# Nanobody recognition of the helix and edge strand of HypA

HypA is a maturation factor that helps deliver nickel to hydrogenases, and the target here came from an Omnitrophica bacterium. The site lay where a helix runs beside a β-strand. In the starting model, the nanobody's CDR2 loop met the helix while CDR3 paired with the strand.

Target sequence: MHEIGLVDDIISKIRSELISLNGSGVKAVNICIGELEHVTPEHFEFHFRERAKGTKAEKSELKFKKVKARFRCKNCNHEFSISEGSIGCPDCGSKTSDIISGSGVYVESIEIY

Starting nanobody: EVQLVESGGGLVKPGGSLRLSCAASGRVTFSYFAAWFRQAPGKEREFVSAIRWDGSTKYADSVKGRFTISRDNAKNSLYLQMNSLRAEDTAVYYCAASEKIYFGFGFGGDFYWGQGTLVTVSS

In silico complex, binder last:
């Protein structure tokens, strides 16, 4: 499942950071979920709890923030949301754009004891 | 009861240099995440530079190559060396610190903030 791979990557990154921090326990994990991702906090947390067993993040509080999708038109550089761009750039009609936010599931930060 | 105190601001001619300092007291530290922000009159506070716990740094595009962030954890101090100053660098500069371990250079966390120091670049 897509969620399991994301969870494993996040746990790996947390463990890497904790090695450098002398193994303090994890109080909280602040997670960003991009609007473009088909991942819910509930499904993510279910898999996280299973995969975090035996790690220092096992009992951590998960805090989630949704990151809205934003795009930049490659033709005119106008920035727009999903709803504004349903049929192309709202300013020029171009169907080519860059994603500037709203992609990915990642750890923003952790809080340690 | 001041936790972060900036100093080193002032009036400088274009092309000049200034070094800003920020001293932290109490249990506030620059060891995890530290940053400089600035705010020009009538504008939103904007990111200038940050340094992570591992020493990696990030700069706003407008200051890359001219500004250098550094810290001295033994003195609990954060610095910003500003070279080749321009009129658009005129702003109140704020230092910031967080107890969170940021995995990137995220900017949505709760920060401890200093009071600010004014930098004026007079053309």
């Amino acid at each position: 499942m897509h969620e399991i791979g994301l969870v494993d990557d996040i746990i790996s990154k947390i463990r890497s950071e904790l090695i450098s921090l002398n193994g303090s326990g994890v109080k909280a994990v602040n997670i960003c979920i991009g609007e473009l991702e088909h991942v819910t906090p509930e499904h993510f947390e279910f898999h996280f709890r299973e995969r975090a067993k035996g790690t220092k993040a096992e009992k951590s509080e998960l805090k989630f923030k949704k990151v809205k999708a934003r795009f930049r038109c490659k033709n005119c550089n106008h920035e727009f949301s999903i709803s504004e761009g349903s049929i192309g750039c709202p300013d020029c009609g171009s169907k080519t754009s860059d994603i500037i936010s709203g992609s990915g599931v990642y750890v923003e930060s952790i809080e340690i004891y | 009861e001041v936790q972060l105190v900036e100093s080193g601001g002032g009036l400088v001619k274009p092309g000049g240099s200034l070094r800003l300092s920020c001293a932290a007291s109490g249990r506030v530290t620059f060891s995890y995440f530290a940053a400089w922000f600035r705010q020009a009159p009538g504008k939103e506070r904007e990111f200038v530079s940050a340094i992570r716990w591992d020493g990696s740094t990030k700069y706003a595009d407008s200051v890359k190559g001219r500004f250098t962030i550094s810290r001295d954890n033994a003195k609990n101090s954060l610095y910003l060396q500003m070279n080749s100053l321009r009129a658009e660098d005129t702003a109140v500069y704020y230092c910031a610190a967080s107890e969170k371990i940021y995995f990137g250079f995220g900017f949505g966390g709760d920060f401890y903030w200093g009071q600010g120091t004014l930098v004026t670049v007079s053309s």

Residues are numbered sequentially along each chain, without an antibody scheme. All structures and binding effects were computed, and would need experiments to confirm them.

## The helix and the paired strand

Round 1 gave the binder histidine in place of Arg52, leucine in place of Ile101 and glycine in place of Tyr102. Arg52 had formed a salt bridge with target Glu17, Ile101 had touched target Leu21 and Ile110, and Tyr102 had covered target Glu108 and Ser109. The ranking hardly moved, and the parent sequence was retained. No reliable pose emerged to show why.

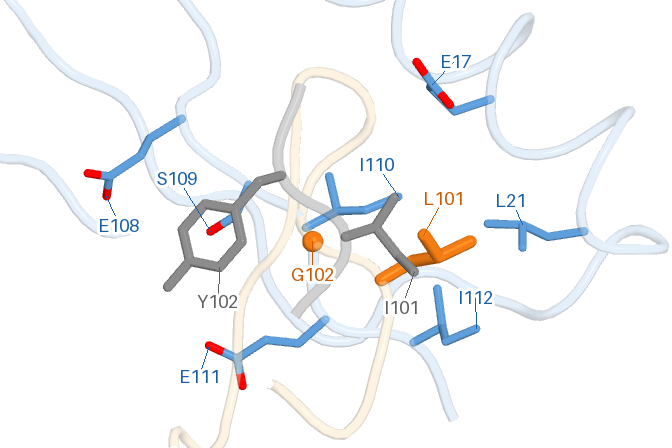
Leucine at 101 and glycine at 102 are overlaid on the earlier pose near target Leu21, Glu108 and Ile110, with old side chains gray, new ones orange and target residues blue. Throughout, dashed lines are the polar contacts of just the one model drawn; the text counts only contacts that most of the models share.

Round 2 put leucine in place of Phe103, which lay between the target's helix (Lys13, Ile14, Glu17) and strand (Val107, Ser109, Ile110). The variant ranked worse. Its placement was uncertain, so any loss of packing remained conjecture.

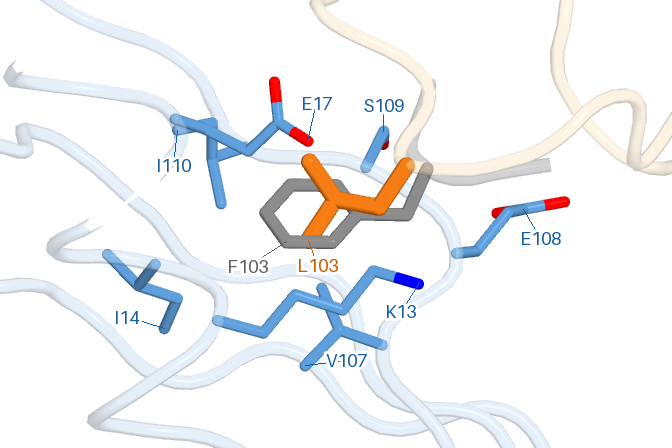
Leucine replaces Phe103 among target Lys13, Ile14, Val107 and Ile110.

## Along the strand and back to CDR2

Round 3 introduced arginine in place of Gly106, which had no lasting contact with the target. The modelled interaction got stronger, and this became the parent sequence. Arg106 lay against target Tyr106, while the backbone of binder Gly108 gained a hydrogen bond to target Glu108. Arginine's flat, charged tip suits aromatic rings, though removing a flexible glycine may also have steadied the loop.

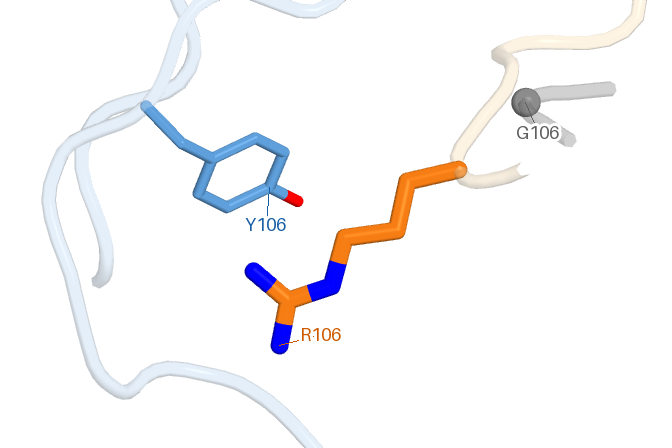
Arginine replaces Gly106 beside target Tyr106.

Round 4 tried tryptophan in place of Tyr102, over target Glu108 and Ser109. This was predicted to be harmful. Tryptophan kept both contacts, but Arg106 left target Tyr106 and approached the like-charged target Lys65, and the Gly108 hydrogen bond disappeared. Despite some added packing nearby, the larger ring probably displaced the loop.

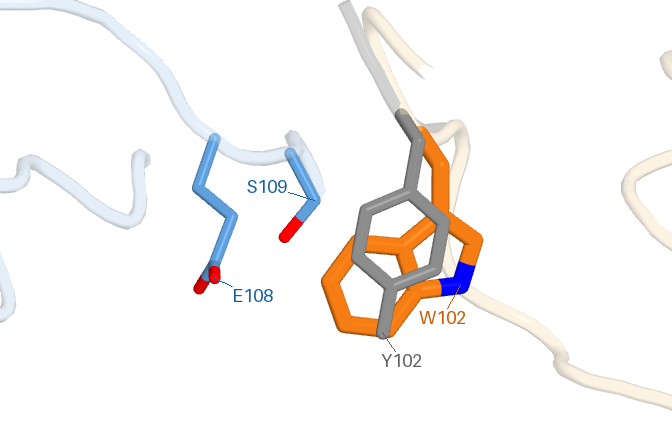
Tryptophan replaces Tyr102 over target Glu108 and Ser109.

Round 5 put asparagine in place of Arg106, the partner of target Tyr106. The mutation was predicted to be harmless but brought no gain, so arginine stayed. Asparagine merely grazed target Glu108, suggesting that the ring contact was dispensable.

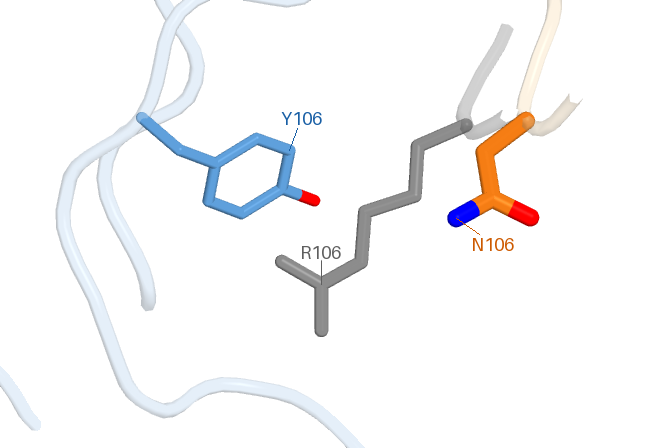
Asparagine replaces Arg106 near target Tyr106.

Round 6 combined proline in place of Trp53, glutamine in place of Tyr102 and tyrosine in place of Phe107. Trp53 had hydrogen-bonded to target Glu17 and covered target Ser20 and Leu21; Tyr102 had rested on the strand, and Phe107 had brushed target Glu108. The combination ranked worse. Proline retained only target Leu21, glutamine scarcely reached the strand, and Tyr107 found no stable partner. Both contacts from round 3 vanished as well. These losses apparently outweighed the gains, including a salt bridge from binder Lys100 to target Glu111.

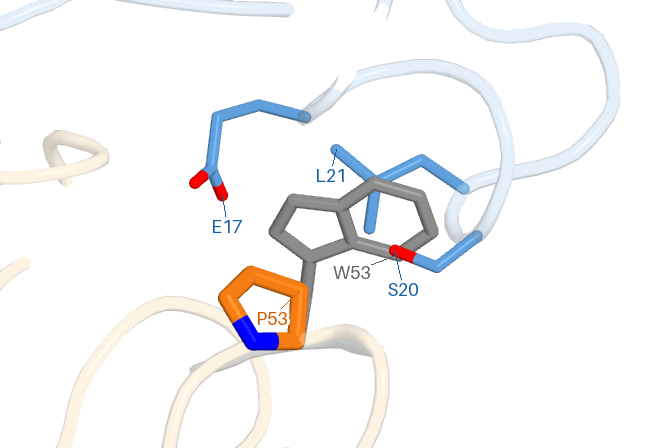
Proline replaces Trp53 near target Glu17, Ser20 and Leu21, with the old binder overlaid on the new pose.

## Where CDR3 meets the strand

Round 7 brought isoleucine in place of Lys100, valine in place of Ile101 and glutamate in place of Arg106. On the target, the lysine had touched Ser109 and Glu111, the isoleucine Leu21 and Ile110, and the arginine Tyr106. Together the mutations were predicted to be severely damaging. No dependable pose was found, and this round alone could not apportion blame.

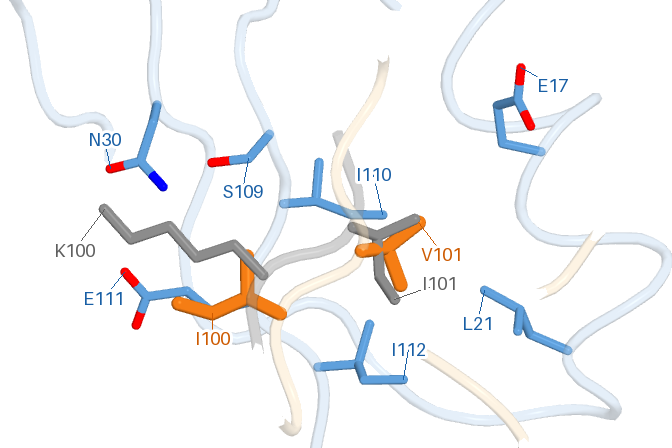
Isoleucine replaces Lys100 and valine replaces Ile101 near target Leu21, Ile110 and Glu111.

Round 8 tested threonine in place of Lys100, again beside target Ser109 and Glu111. The modelled interaction got much weaker, with no well-defined pose. A short, branched side chain may have lacked lysine's reach along the strand.

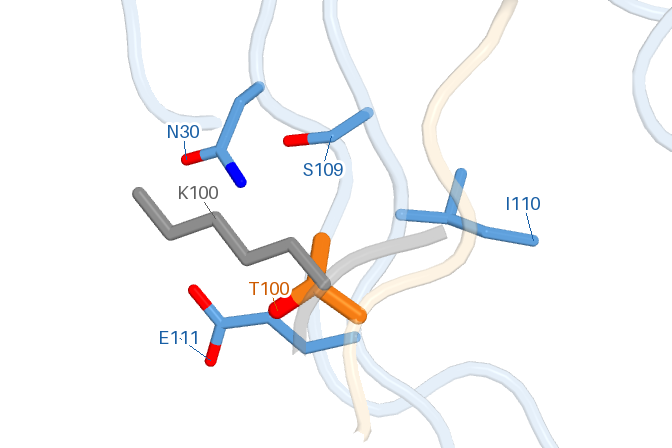
Threonine replaces Lys100 near target Ser109 and Glu111.

Round 9 offered the same target neighbours asparagine in place of Lys100. It ranked far worse and could not be placed reliably. Polarity alone seemed insufficient: lysine's length, its positive charge near target Glu111, or both probably mattered.

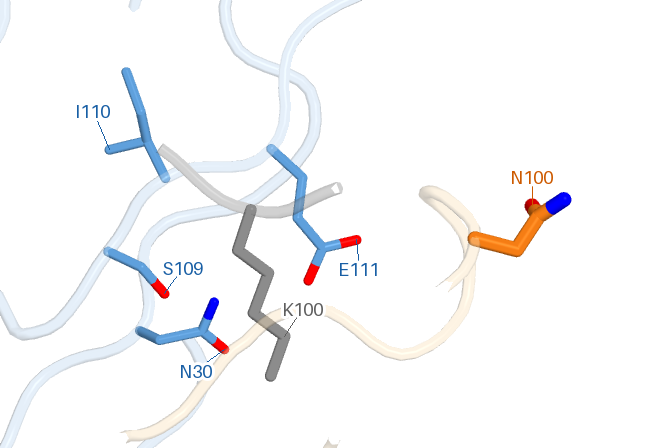
Asparagine in place of Lys100 is overlaid on the earlier pose near target Ser109 and Glu111.

## The groove and its rim

Round 10 put tyrosine in place of Phe103, in the groove lined by target Ile14, Val107 and Ile110. This was predicted to be very harmful. The pose was unresolved, but a hydroxyl would plausibly be costly to bury among these nonpolar side chains.

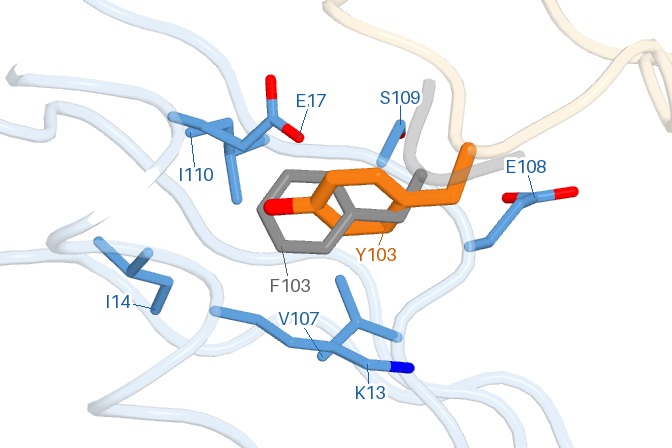
Tyrosine replaces Phe103 among target Ile14, Val107 and Ile110.

Round 11 reversed a charge, with glutamate in place of Arg106 next to target Tyr106. The mutation was predicted to be tolerated, ranking about level with the parent sequence, which was kept. Glutamate only skimmed target Glu108. Positive charge therefore seemed unnecessary here, and this mutation alone was unlikely to explain round 7.

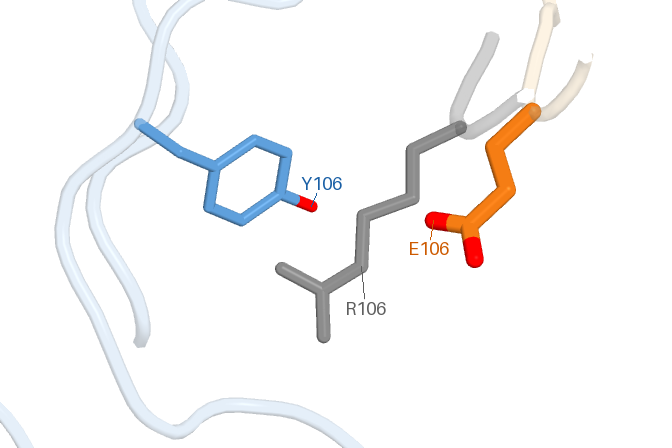
Glutamate replaces Arg106 near target Tyr106.

Round 12 set phenylalanine in place of Arg106, at the same contact with target Tyr106. The modelled interaction got weaker. The new ring settled on target Glu108, and binder Trp53 and Gly108 lost their hydrogen bonds to the target. Unlike the polar replacements, it may have pulled the binder out of alignment.

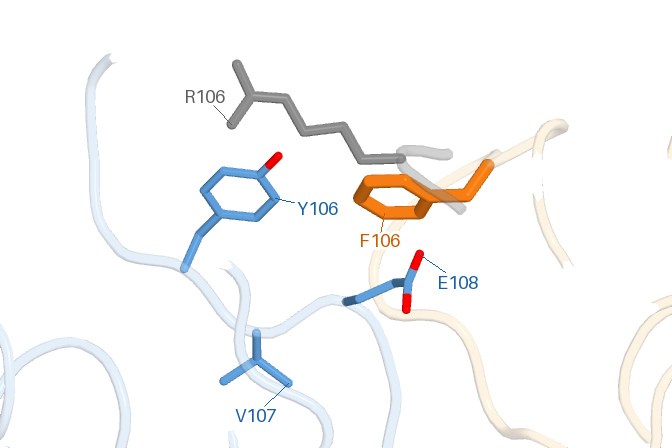
Phenylalanine replaces Arg106 near target Tyr106, Val107 and Glu108.

Round 13 introduced arginine in place of Tyr102, which lay across target Glu108 and Ser109. The variant ranked far worse and yielded no trustworthy pose. Considered alongside the tryptophan result, this suggested that tyrosine's particular shape mattered more than an opposite charge near the glutamate.

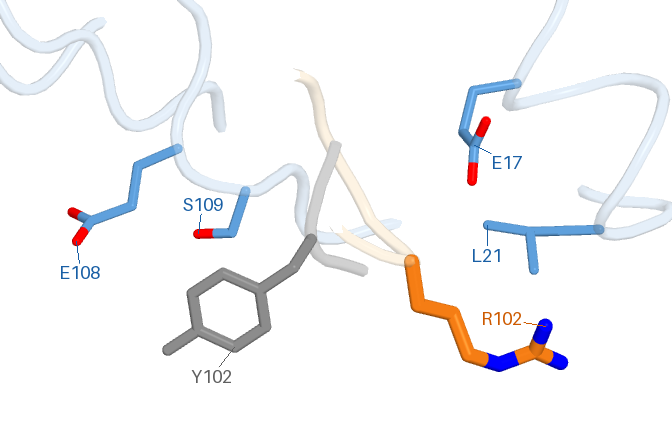
Arginine replaces Tyr102 near target Glu108 and Ser109.

## CDR3 across the groove and sheet

Round 14 combined asparagine in place of Glu99, valine in place of Ile101 and leucine in place of Gly108. Glu99 had lacked a steady partner, Ile101 had touched target Leu21 and Ile110, and Gly108 had bonded through its backbone to target Glu108. The set was predicted to be advantageous and became the parent sequence. Val101 and Leu108 kept those contacts and added packing against target Ile112 and Lys65, respectively, while Asn99 remained unengaged. The broader packing probably helped, although no mutation was isolated.

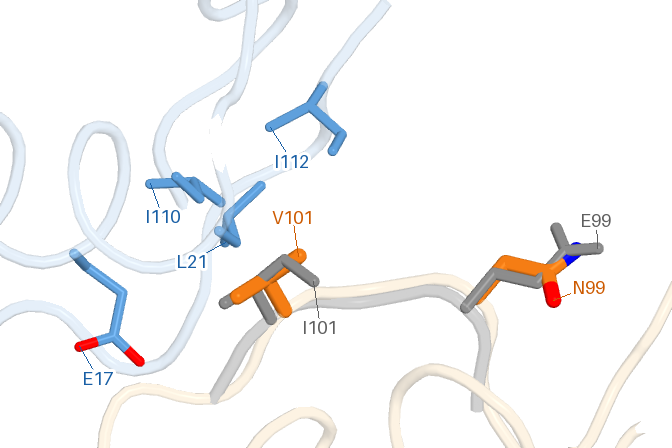
Valine replaces Ile101 and asparagine replaces Glu99, shown with target Leu21, Ile110 and Ile112.

Round 15 put isoleucine in place of Val101 and glycine in place of both Arg106 and Leu108, residues whose contacts included target Ile112, Tyr106 and Lys65, respectively. The modelled interaction became far weaker. Ile101 missed target Ile112, Gly106 held no contact, and Gly108 lost the hydrogen bond and only brushed the surface. This was the starting sequence plus Asn99, so that mutation alone appeared unable to sustain the gains.

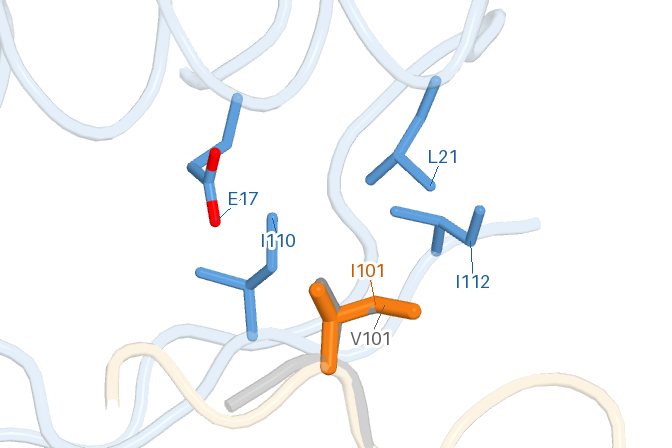
Isoleucine replaces Val101 near target Leu21, Ile110 and Ile112.

Round 16 revisited leucine in place of Phe103, which touched target Lys13, Ile14, Glu17, Val107 and Ile110. This time it was predicted to be helpful, and it was kept. Leucine exchanged target Ile14 for Ser109 and preserved the backbone hydrogen bond with target Glu108, while Arg106 gained one to the backbone of target Ser103. Given round 2, the smaller side chain probably suited the groove only once the surrounding loop had changed.

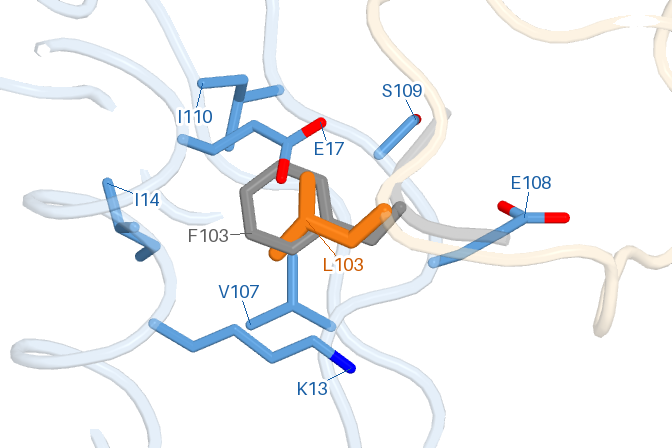
Leucine replaces Phe103 among target Lys13, Val107, Ser109 and Ile110.

## The whole interface

The best design came from round 16 and carried Asn99, Val101, Leu103, Arg106 and Leu108. It ranked far better than the start, with a confidently predicted interface.

Final nanobody: EVQLVESGGGLVKPGGSLRLSCAASGRVTFSYFAAWFRQAPGKEREFVSAIRWDGSTKYADSVKGRFTISRDNAKNSLYLQMNSLRAEDTAVYYCAASNKVYLGFRFLGDFYWGQGTLVTVSS

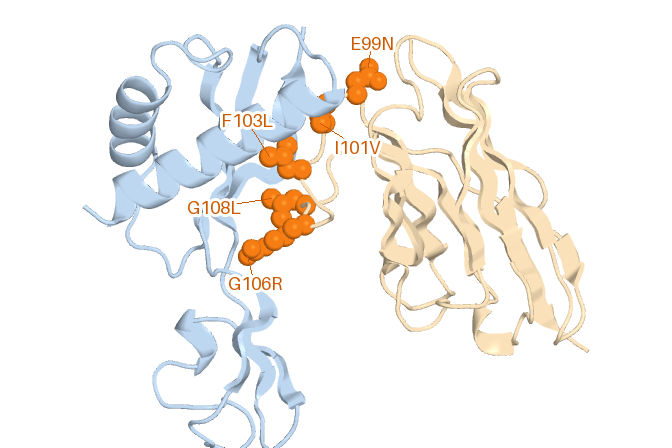
The final complex shows the target in pale blue and the binder in pale orange, with side chains that differ from the start as orange spheres.

The predictions favored a CDR3 whose backbone paired with target Ile110 and Glu108 through binder positions 101 and 103. Both carried nonpolar side chains into the groove: valine at 101, and phenylalanine or leucine at 103, depending on the surrounding loop. Lysine was preferred at 100 and tyrosine at 102. Position 106 accepted polar residues regardless of charge, while Leu108 finally rested on target Cys32, Lys65 and Val67, with binder Asp110 forming a salt bridge to that lysine. On the helix, binder Arg52 and Trp53 held target Glu17, though neither was tested alone.

The predictions disfavored shorter, neutral residues at binder position 100, tryptophan or arginine at 102, tyrosine at 103, phenylalanine at 106, and a combined return to Ile101 and glycines at 106 and 108.